# Tuning an antibody Fv against the toxin HicA

The starting design is an antibody Fv aimed at the toxin HicA from Actinomycetota, and it has no reliably predicted position on that target. All structures and effects described here come from a model's assessment of the interface, not from measurement.

Target sequence: MVKRKALLKEIDEFAKSRGVVAQITEGGSHTKFRVGENTTTVPRHSEIGENLAKAIRKQIGMEKKK

Starting Fv: VH: QVQLVQSGAEVKKPGSSVKVSCKASGGTLSRDLISWVRQAPGQGLEWMGWILDYLGMDNYAQKFQGRVIITADESSNTAYMELNSLKSEDTAVYYCAKGRRLRYGGGRYSFSLIFDIWGQGTMVTVSS VL: DIVLTQTPLSLPVSLGDQASISCRSSQSLVDDDGNNHLHWYLQKPGQSPKLLIYKASNRFSGVPDRFSGSGSGTDFTLKISRVEAEDLGVYFCSQGFNGNEFTFGAGTKLELK

Predicted starting complex, target first:
């Protein structure tokens, strides 16, 4: 399990490394993030499963496809 | 309606630190973007940084990186700005402000920020 | 960084005058949708700054319609059609491009002759 706030801080740091601040849109059950052209959706649970956290990192562009 | 009330004036010696508080009423501070802006006597406004605590996000002006720490305490609904290694040129009124995020078109940028609610300001005087 | 240059730095007026304040940006503030991310604040004597105009021309809630903003790209203007005593103070333009490069103009003091 990964703490939600820790995963969101990873997204923030990634955006800063690209010279931007992540765009944030709040929904009822989730928060949408955009960094450049990449988007992801993070649930409002205090902890996120490891497989979901891995998918979120990939969707926002932290891990290049190779 | 959110209101921001700051701690009282402080007099500090060079080399010391100051921690200014900003208490919110009428809203949940941890879910708001809270920014700190200062104004030296007779001078303009200078942005220091912001925090968005519930998401673990922050951003600091380059000038203050490493000297300023912005935090929030959800239980007391209070934000703090701590400025270390004080110098006489840090003499200023320090404001907290609630930021509103505006969408920035074009897809490459995160947002544009305006400050729609301001605290009353805290005078910090640094003198030997 | 983005430098905002305000003119004039001091603007003496009589009540009822029209006032015009200029802000020039060192870089374009227009986004791809055509929105200009230049904002205006008023700081009345002894008070905190207050938001007046956002995105160049939008009046914030409670701002009288005698205030109008215009401009695009790098050149922006704030106009007051009929100055009232409550309008005296210092006007700042600002930009918050990318959420990490916030700058303010030096201010324009609107004061009685």
């Amino acid at each position: 399990m990964v703490k939600r706030k820790a995963l969101l801080k990873e997204i923030d740091e990634f955006a800063k490394s690209r010279g931007v601040v992540a765009q944030i849109t709040e929904g009822g059950s989730h928060t949408k993030f955009r960094v450049g052209e990449n988007t992801t959706t993070v649930p409002r649970h205090s902890e996120i499963g490891e497989n979901l956290a891995k998918a979120i990192r990939k969707q926002i562009g932290m891990e290049k496809k190779k | 309606q959110v209101q921001l009330v700051q701690s009282g004036a402080e007099v500090k010696k060079p080399g010391s630190s100051v921690k200014v508080s900003c208490k919110a009423s009428g809203g949940t501070l941890s879910r708001d973007l809270i920014s700190w802006v200062r104004q030296a006597p007779g001078q303009g406004l200078e942005w220091m940084g912001w925090i968005l605590d519930y998401l673990g996000m922050d951003n600091y002006a380059q000038k203050f990186q490493g000297r300023v720490i912005i935090t929030a305490d959800e239980s007391s609904n209070t934000a703090y700005m701590e400025l270390n290694s004080l110098k006489s040129e840090d003499t200023a009124v320090y404001y907290c402000a609630k930021g509103r995020r505006l969408r920035y078109g074009g897809g490459r940028y995160s947002f544009s920020l305006i400050f729609d609610i301001w605290g009353q300001g805290t005078m910090v005087t640094v003198s030997s | 960084d983005i430098v905002l240059t305000q003119t004039p730095l001091s603007l003496p007026v009589s009540l009822g005058d029209q006032a015009s304040i200029s802000c020039r940006s060192s870089q374009s503030l227009v986004d791809d949708d055509g929105n200009n991310h230049l904002h205006w604040y008023l700081q009345k004597p002894g008070q905190s700054p207050k938001l007046l105009i956002y995105k160049a021309s939008n009046r914030f809630s409670g701002v009288p319609d005698r205030f109008s903003g215009s401009g695009s790209g790098t050149d922006f203007t704030l106009k007051i059609s009929r100055v009232e005593a409550e309008d005296l103070g210092v006007y700042f333009c600002s930009q918050g491009f990318n959420g990490n490069e916030f700058t303010f103009g030096a201010g324009t003091k609107l004061e009685l002759k």

Binder residues carry H: for the heavy chain or L: for the light chain, and unprefixed residues belong to HicA. Numbering runs sequentially along each chain and follows no antibody scheme. Each round is compared with the parent sequence, meaning the best design so far.

## CDR-H1 and CDR-H3

Round 1 makes the substitution H:Arg31Glu in CDR-H1. With the starting pose uncertain, the arginine has no contacts that can be assigned. Predicted binding is stronger, and this becomes the parent sequence. The glutamate holds no consistent contact with HicA, so no particular interaction explains the gain. The target is rich in lysine and arginine, and a less positive binder may simply suit it better.

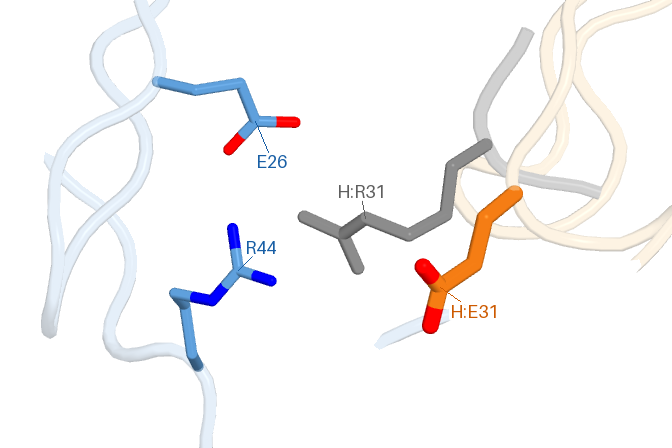
H:Arg31Glu with target Glu26 and Arg44, with the old side chain in gray, the new one in orange and target residues in blue. These views use one predicted model apiece and draw its polar contacts as dashes; a bond that most other predictions lack is treated as absent in the text.

Round 2 tries H:Phe111Tyr in CDR-H3, where the phenylalanine rests against Val21 in a target loop. Predicted binding comes out much weaker, and the parent stays. The model can no longer place the Fv with confidence. The only addition is a hydroxyl, which suggests that this nonpolar contact has little tolerance for a polar group or extra length.

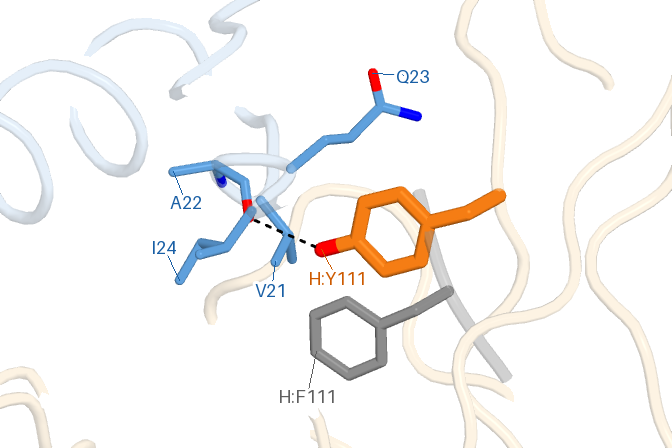
H:Phe111Tyr with target Val21, Ala22, Gln23 and Ile24.

Round 3 combines H:Arg108Glu/H:Ser110Thr in the same loop. The arginine has no persistent partner, while the serine lies against Gln23 on a target strand. The pair makes predicted binding far weaker and is dropped. Again there is no dependable pose, and this round alone cannot say which substitution is responsible.

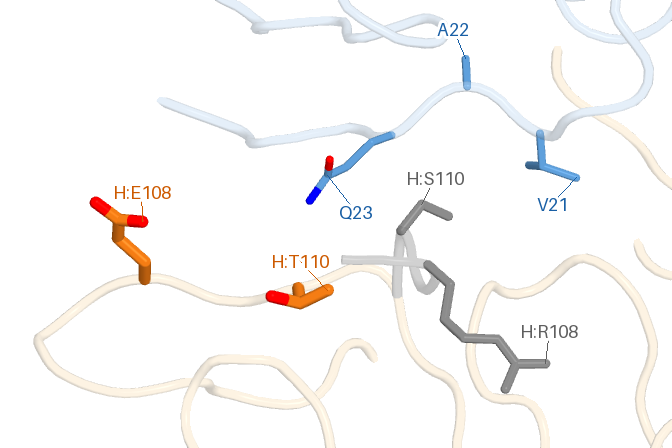
H:Arg108Glu/H:Ser110Thr laid onto the parent's pose, with target Val21, Ala22 and Gln23.

Round 4 takes H:Arg108Glu alone, replacing the same unpartnered arginine. Predicted binding is again far weaker, so the parent is unchanged. The pose becomes uncertain here too, showing that the charge reversal is enough to do the damage in this background. The contacts do not reveal why.

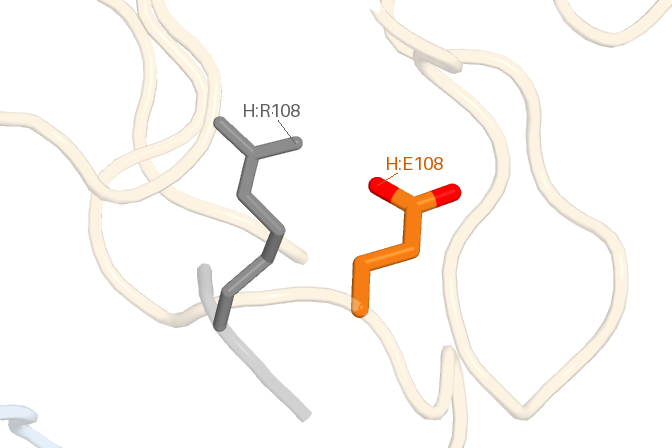
H:Arg108Glu laid onto the parent's pose, with no target residue close enough to draw.

## CDR-H2 and the target helix

Round 5 introduces H:Gly56Tyr in CDR-H2, where the glycine only grazes Lys5, Lys9 and Asp12 on a target helix. Predicted binding becomes much stronger, and the tyrosine is carried forward. Its ring lies against Lys5, Leu8 and Lys9. Lysine has a long hydrocarbon stem beneath its charge, so these residues plausibly form a greasy ledge that glycine could not cover.

The neighbors adjust as well. H:Leu55 moves from Leu8 to the strand residues Thr31 and Phe33, and H:Tyr54 settles against Glu26. H:Asp53 gives up its salt bridge and backbone hydrogen bond to Lys5, a loss the new packing apparently outweighs.

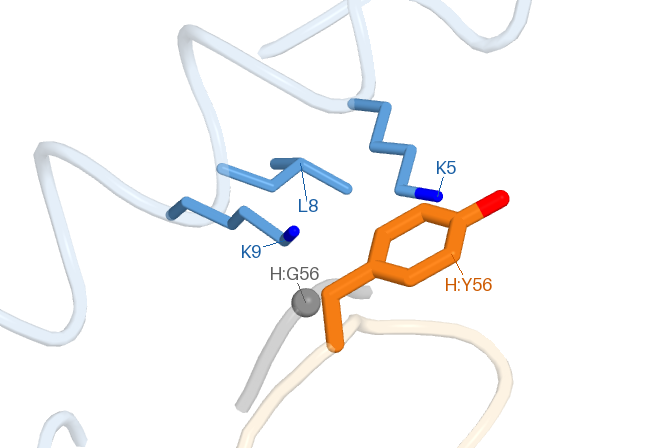
H:Gly56Tyr with target Lys5, Leu8 and Lys9.

Round 6 tests H:Tyr54Asn, replacing a ring that leans on Glu26 and hydrogen bonds to it. The result is much weaker predicted binding, and the tyrosine stays. Asparagine only brushes Arg4 and Glu26, and H:Leu55 loses Thr31 and Phe33. The shorter side chain probably cannot span the gap or support the adjacent leucine.

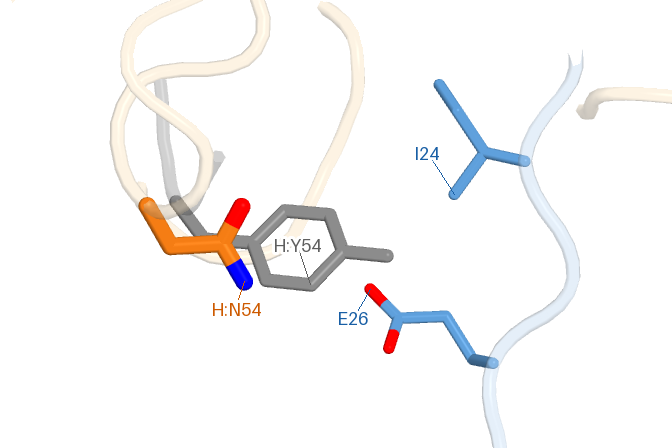
H:Tyr54Asn with target Ile24 and Glu26.

## CDR-H3 along the target strand

Round 7 makes H:Ser110Thr by itself. In the current parent, the serine touches Val21 and Gln23 and hydrogen bonds to the Val21 backbone. Predicted binding is essentially unchanged, and the serine is retained. Threonine keeps only a glancing contact with Gln23, so the serine's interactions seem to contribute little.

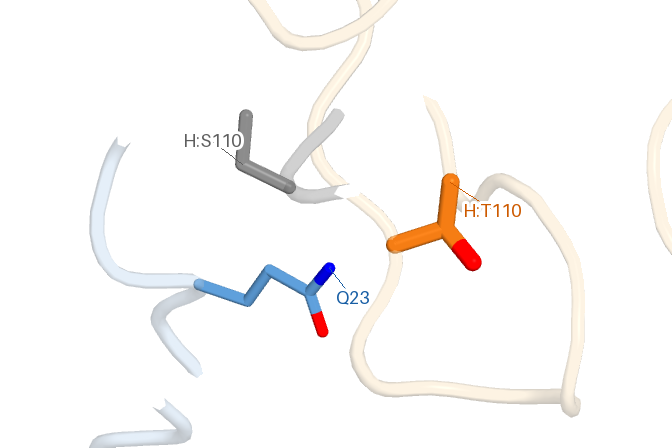
H:Ser110Thr with target Gln23, the old binder laid onto the new pose.

Round 8 pairs H:Arg108Glu/H:Leu113Asn, at CDR-H3 positions that have no stable contact with the target. Predicted binding is stronger, and both substitutions join the parent sequence. H:Glu108 lies against Gln23 and forms a salt bridge with Arg34, while H:Asn113 makes no lasting contact. H:Tyr109 gains a backbone-to-backbone hydrogen bond with Ile24, the kind that pairs a loop with an exposed strand edge. H:Met57 reaches Ala22, the L:Asn98 backbone bonds to Gln23, and H:Ser110 stops resting on Val21 and Gln23.

The same glutamate was harmful in round 4. Perhaps H:Tyr56 now anchors the Fv well enough for the salt bridge to form, or perhaps H:Asn113 reshapes the loop. Neither substitution is tested alone on this parent, so the gain belongs to the pair.

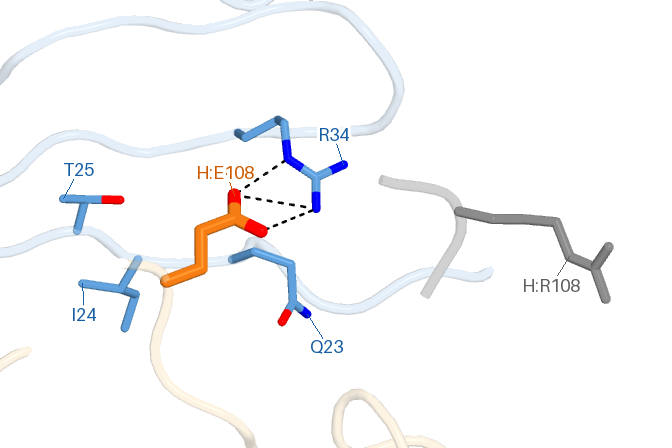
H:Arg108Glu with target Gln23, Ile24, Thr25 and Arg34, the old binder laid onto the new pose.

## CDR-H2 and the neighboring loops

Round 9 applies H:Tyr54Ser/H:Tyr56Gly. The first tyrosine contacts and hydrogen bonds to Glu26, and the second covers Lys5, Leu8 and Lys9. Predicted binding weakens sharply, and both tyrosines remain in the parent. Serine just skims Arg4 and Lys5, and glycine hardly engages the helix. H:Asp53 returns to Lys5 and H:Leu55 to Leu8, while the H:Leu55 contact with Phe33, the H:Met57 contact with Ala22 and the H:Tyr109 backbone bond to Ile24 disappear. This largely reverses round 5. Together with round 6, it suggests that small residues leave this surface poorly filled, though the cost cannot be divided between the two.

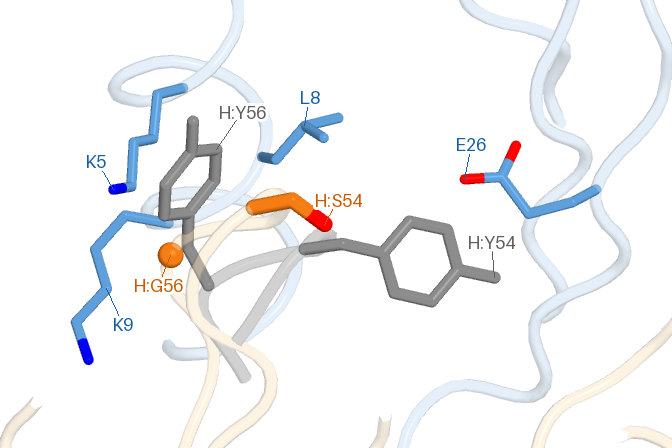
H:Tyr54Ser/H:Tyr56Gly with target Lys5, Leu8, Lys9 and Glu26.

Round 10 brings in H:Leu52Tyr/H:Gly106Thr. The CDR-H2 leucine makes only slight contact with Ile24, as does the CDR-H3 glycine with Thr25. Stronger predicted binding follows, and the pair is kept. Neither new side chain touches HicA consistently, so any benefit is probably indirect, perhaps through loop shape, and cannot be assigned to either one. H:Tyr109 now lies on Ile24 and hydrogen bonds to Glu26, taking over that partner as H:Tyr54 lets go. H:Met57 leaves Ala22, and H:Asp58 comes close to the like-charged Glu13.

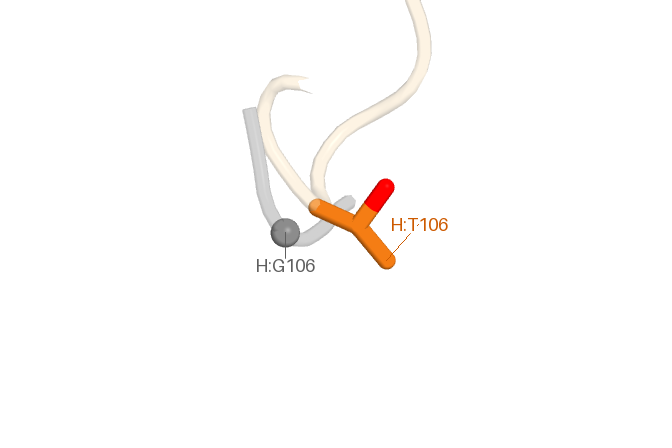
H:Gly106Thr, with no target residue close enough to draw.

Round 11 examines H:Asp58Ser. The aspartate has mixed surroundings on the helix: it forms a salt bridge with Lys16 and its backbone hydrogen bonds to Asp12 and Lys16, but its charge sits near Asp12 and Glu13. With serine, predicted binding is far weaker, so the aspartate stays. Serine keeps only the backbone bond to Asp12, and a new hydrogen bond from H:Tyr54 to Arg44 does not compensate. The link to Lys16 appears to be worth more than relief from the nearby negative charges.

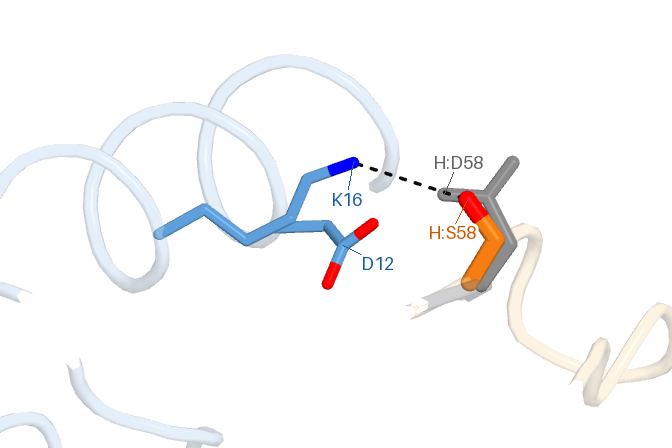
H:Asp58Ser with target Asp12 and Lys16.

Round 12 spans both chains with H:Tyr56Trp/L:Gly99Leu. The tyrosine sits on Lys5, Leu8 and Lys9, while the CDR-L3 glycine is only just in reach of Val21. This combination gives much weaker predicted binding and is set aside. The Fv shifts on the target, leaving tryptophan on Lys5 alone, while the leucine contacts Gln23 and bonds to it through its backbone. H:Leu55 loses Thr31, and H:Asp58 moves away from Asp12. Added bulk at either position could be pushing the binder out of register.

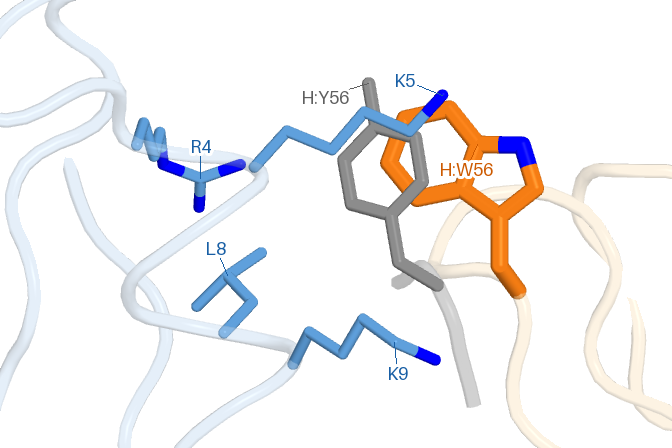
H:Tyr56Trp with target Arg4, Lys5, Leu8 and Lys9.

Round 13 turns to H:Leu55Tyr/H:Met57Trp. The leucine nestles against Ile24, Thr31 and Phe33, and the methionine lies between Asp12 and Ile24. Predicted binding is much weaker than for the parent, which is retained. The new contacts are nevertheless extensive. H:Tyr55 meets Leu8, Ile24 and Phe33 and hydrogen bonds to Glu26. H:Trp57 touches Leu8, Asp12, Ala22, Ile24 and Phe33 and bonds to the Leu8 backbone.

H:Tyr56, however, loses its packing against Leu8 and Lys9, gaining a backbone bond to Lys9 instead. H:Asp58 also pairs with Lys9, and L:Asn100 reaches Val21. The larger rings may be displacing H:Tyr56 from its ledge, a reminder that more contact need not mean a better fit.

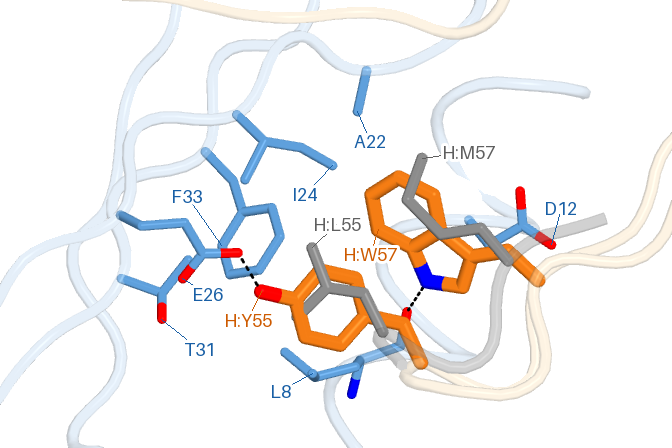
H:Leu55Tyr/H:Met57Trp with target Leu8, Asp12, Ala22, Ile24, Glu26, Thr31 and Phe33.

## The CDR-H3 aromatics beside Ile24

Round 14 makes H:Phe111Arg, at a ring that now rests on both Val21 and Ile24. Predicted binding falls steeply, and the parent stands. No reliable pose remains. A charged side chain is likely a poor match for these aliphatic residues, which offer nothing to offset the cost of stripping away its water.

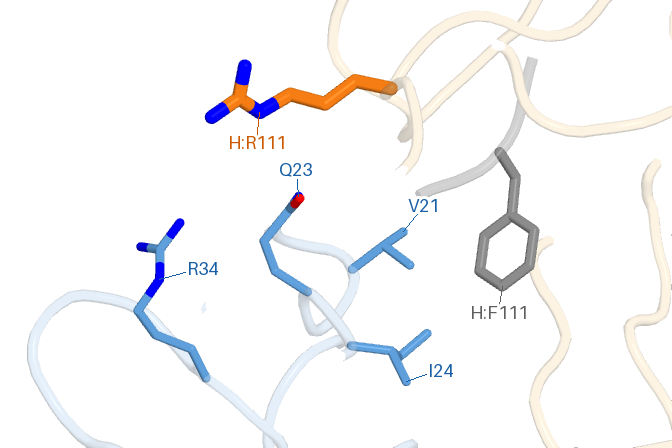
H:Phe111Arg laid onto the parent's pose, with target Val21, Gln23, Ile24 and Arg34.

Round 15 revisits H:Phe111Tyr on the current parent, with the phenylalanine on Val21 and Ile24. As in round 2, predicted binding is far weaker, and phenylalanine is kept. This time there is a pose, in which the tyrosine has left Val21 to lie on Ile24 and Glu26. CDR-H2 gains contacts with Leu8, Ile24 and Phe33, but H:Glu108 loses Gln23 and H:Asp58 loses its backbone bond to Asp12. All the variants at this position fit the idea that the Val21 patch needs a wholly nonpolar partner.

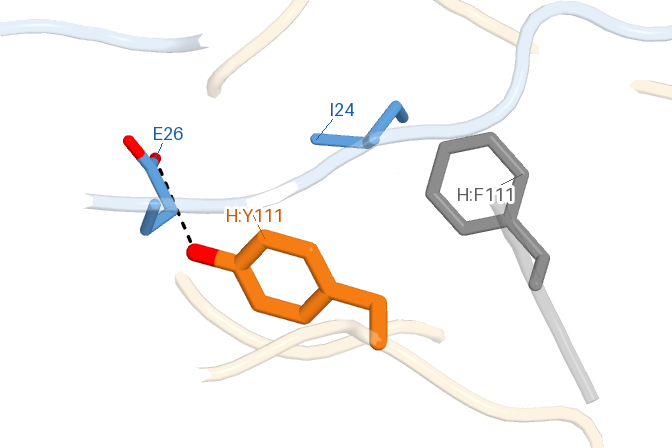
H:Phe111Tyr with target Ile24 and Glu26, the old binder laid onto the new pose.

Round 16 tries H:Tyr109Leu. The tyrosine pairs its backbone with that of Ile24, lies across Ile24 and Glu26, and hydrogen bonds to Glu26. Leucine leaves predicted binding much weaker and is not adopted. The backbone pairing survives, but the side-chain contacts vanish, and H:Tyr54 picks up a hydrogen bond to Arg44. Backbone pairing alone seems insufficient without the ring and its hydroxyl.

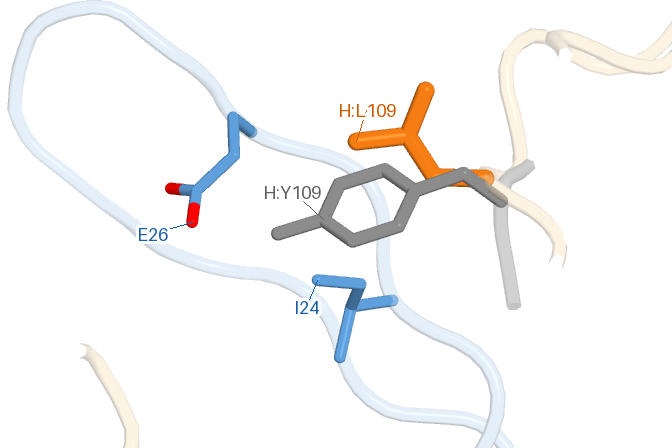
H:Tyr109Leu with target Ile24 and Glu26.

## What HicA wants from a binder

The best design is the parent sequence from round 10, carrying H:Arg31Glu/H:Leu52Tyr/H:Gly56Tyr/H:Gly106Thr/H:Arg108Glu/H:Leu113Asn. Its predicted binding is far stronger than that of the starting Fv, and its interface is modelled with confidence.

Final Fv: VH: QVQLVQSGAEVKKPGSSVKVSCKASGGTLSEDLISWVRQAPGQGLEWMGWIYDYLYMDNYAQKFQGRVIITADESSNTAYMELNSLKSEDTAVYYCAKGRRLRYGTGEYSFSNIFDIWGQGTMVTVSS VL: DIVLTQTPLSLPVSLGDQASISCRSSQSLVDDDGNNHLHWYLQKPGQSPKLLIYKASNRFSGVPDRFSGSGSGTDFTLKISRVEAEDLGVYFCSQGFNGNEFTFGAGTKLELK

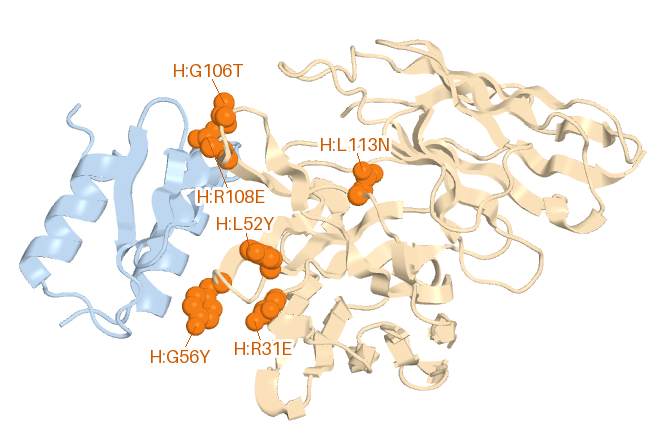
The whole final complex, with HicA in pale blue, the Fv in pale orange and side chains that differ from the start as orange spheres.

The predictions favor a binder that grips the helix and the adjacent strands together. On the helix, they favor H:Tyr56 across Lys5, Leu8 and Lys9, and an acidic H:Asp58 facing Lys16 despite the acidic neighbors. Between helix and strands, they favor moderately sized nonpolar side chains, with H:Leu55 on Ile24, Thr31 and Phe33 and H:Met57 on Asp12 and Ile24.

Along the strand, the preferred arrangement is H:Tyr109 pairing with the Ile24 backbone and bonding to Glu26, beside a nonpolar H:Phe111 on Val21 and Ile24. H:Trp50 also covers Val21, and L:Asn100 bonds to the Gly19 backbone, although neither is varied here. H:Glu108 complements Arg34, but it is favored only in a background containing H:Tyr56 and H:Asn113.

The predictions argue against a polar or charged group at H:111, losing the ring at H:109 and removing the charge at H:58. They also disfavor shrinking H:Tyr54, at least while it is the partner of Glu26. Extra bulk around H:55 to H:57 deserves caution, since both combinations that add it to the H:Tyr56 design cost that position its hold on Leu8 and Lys9.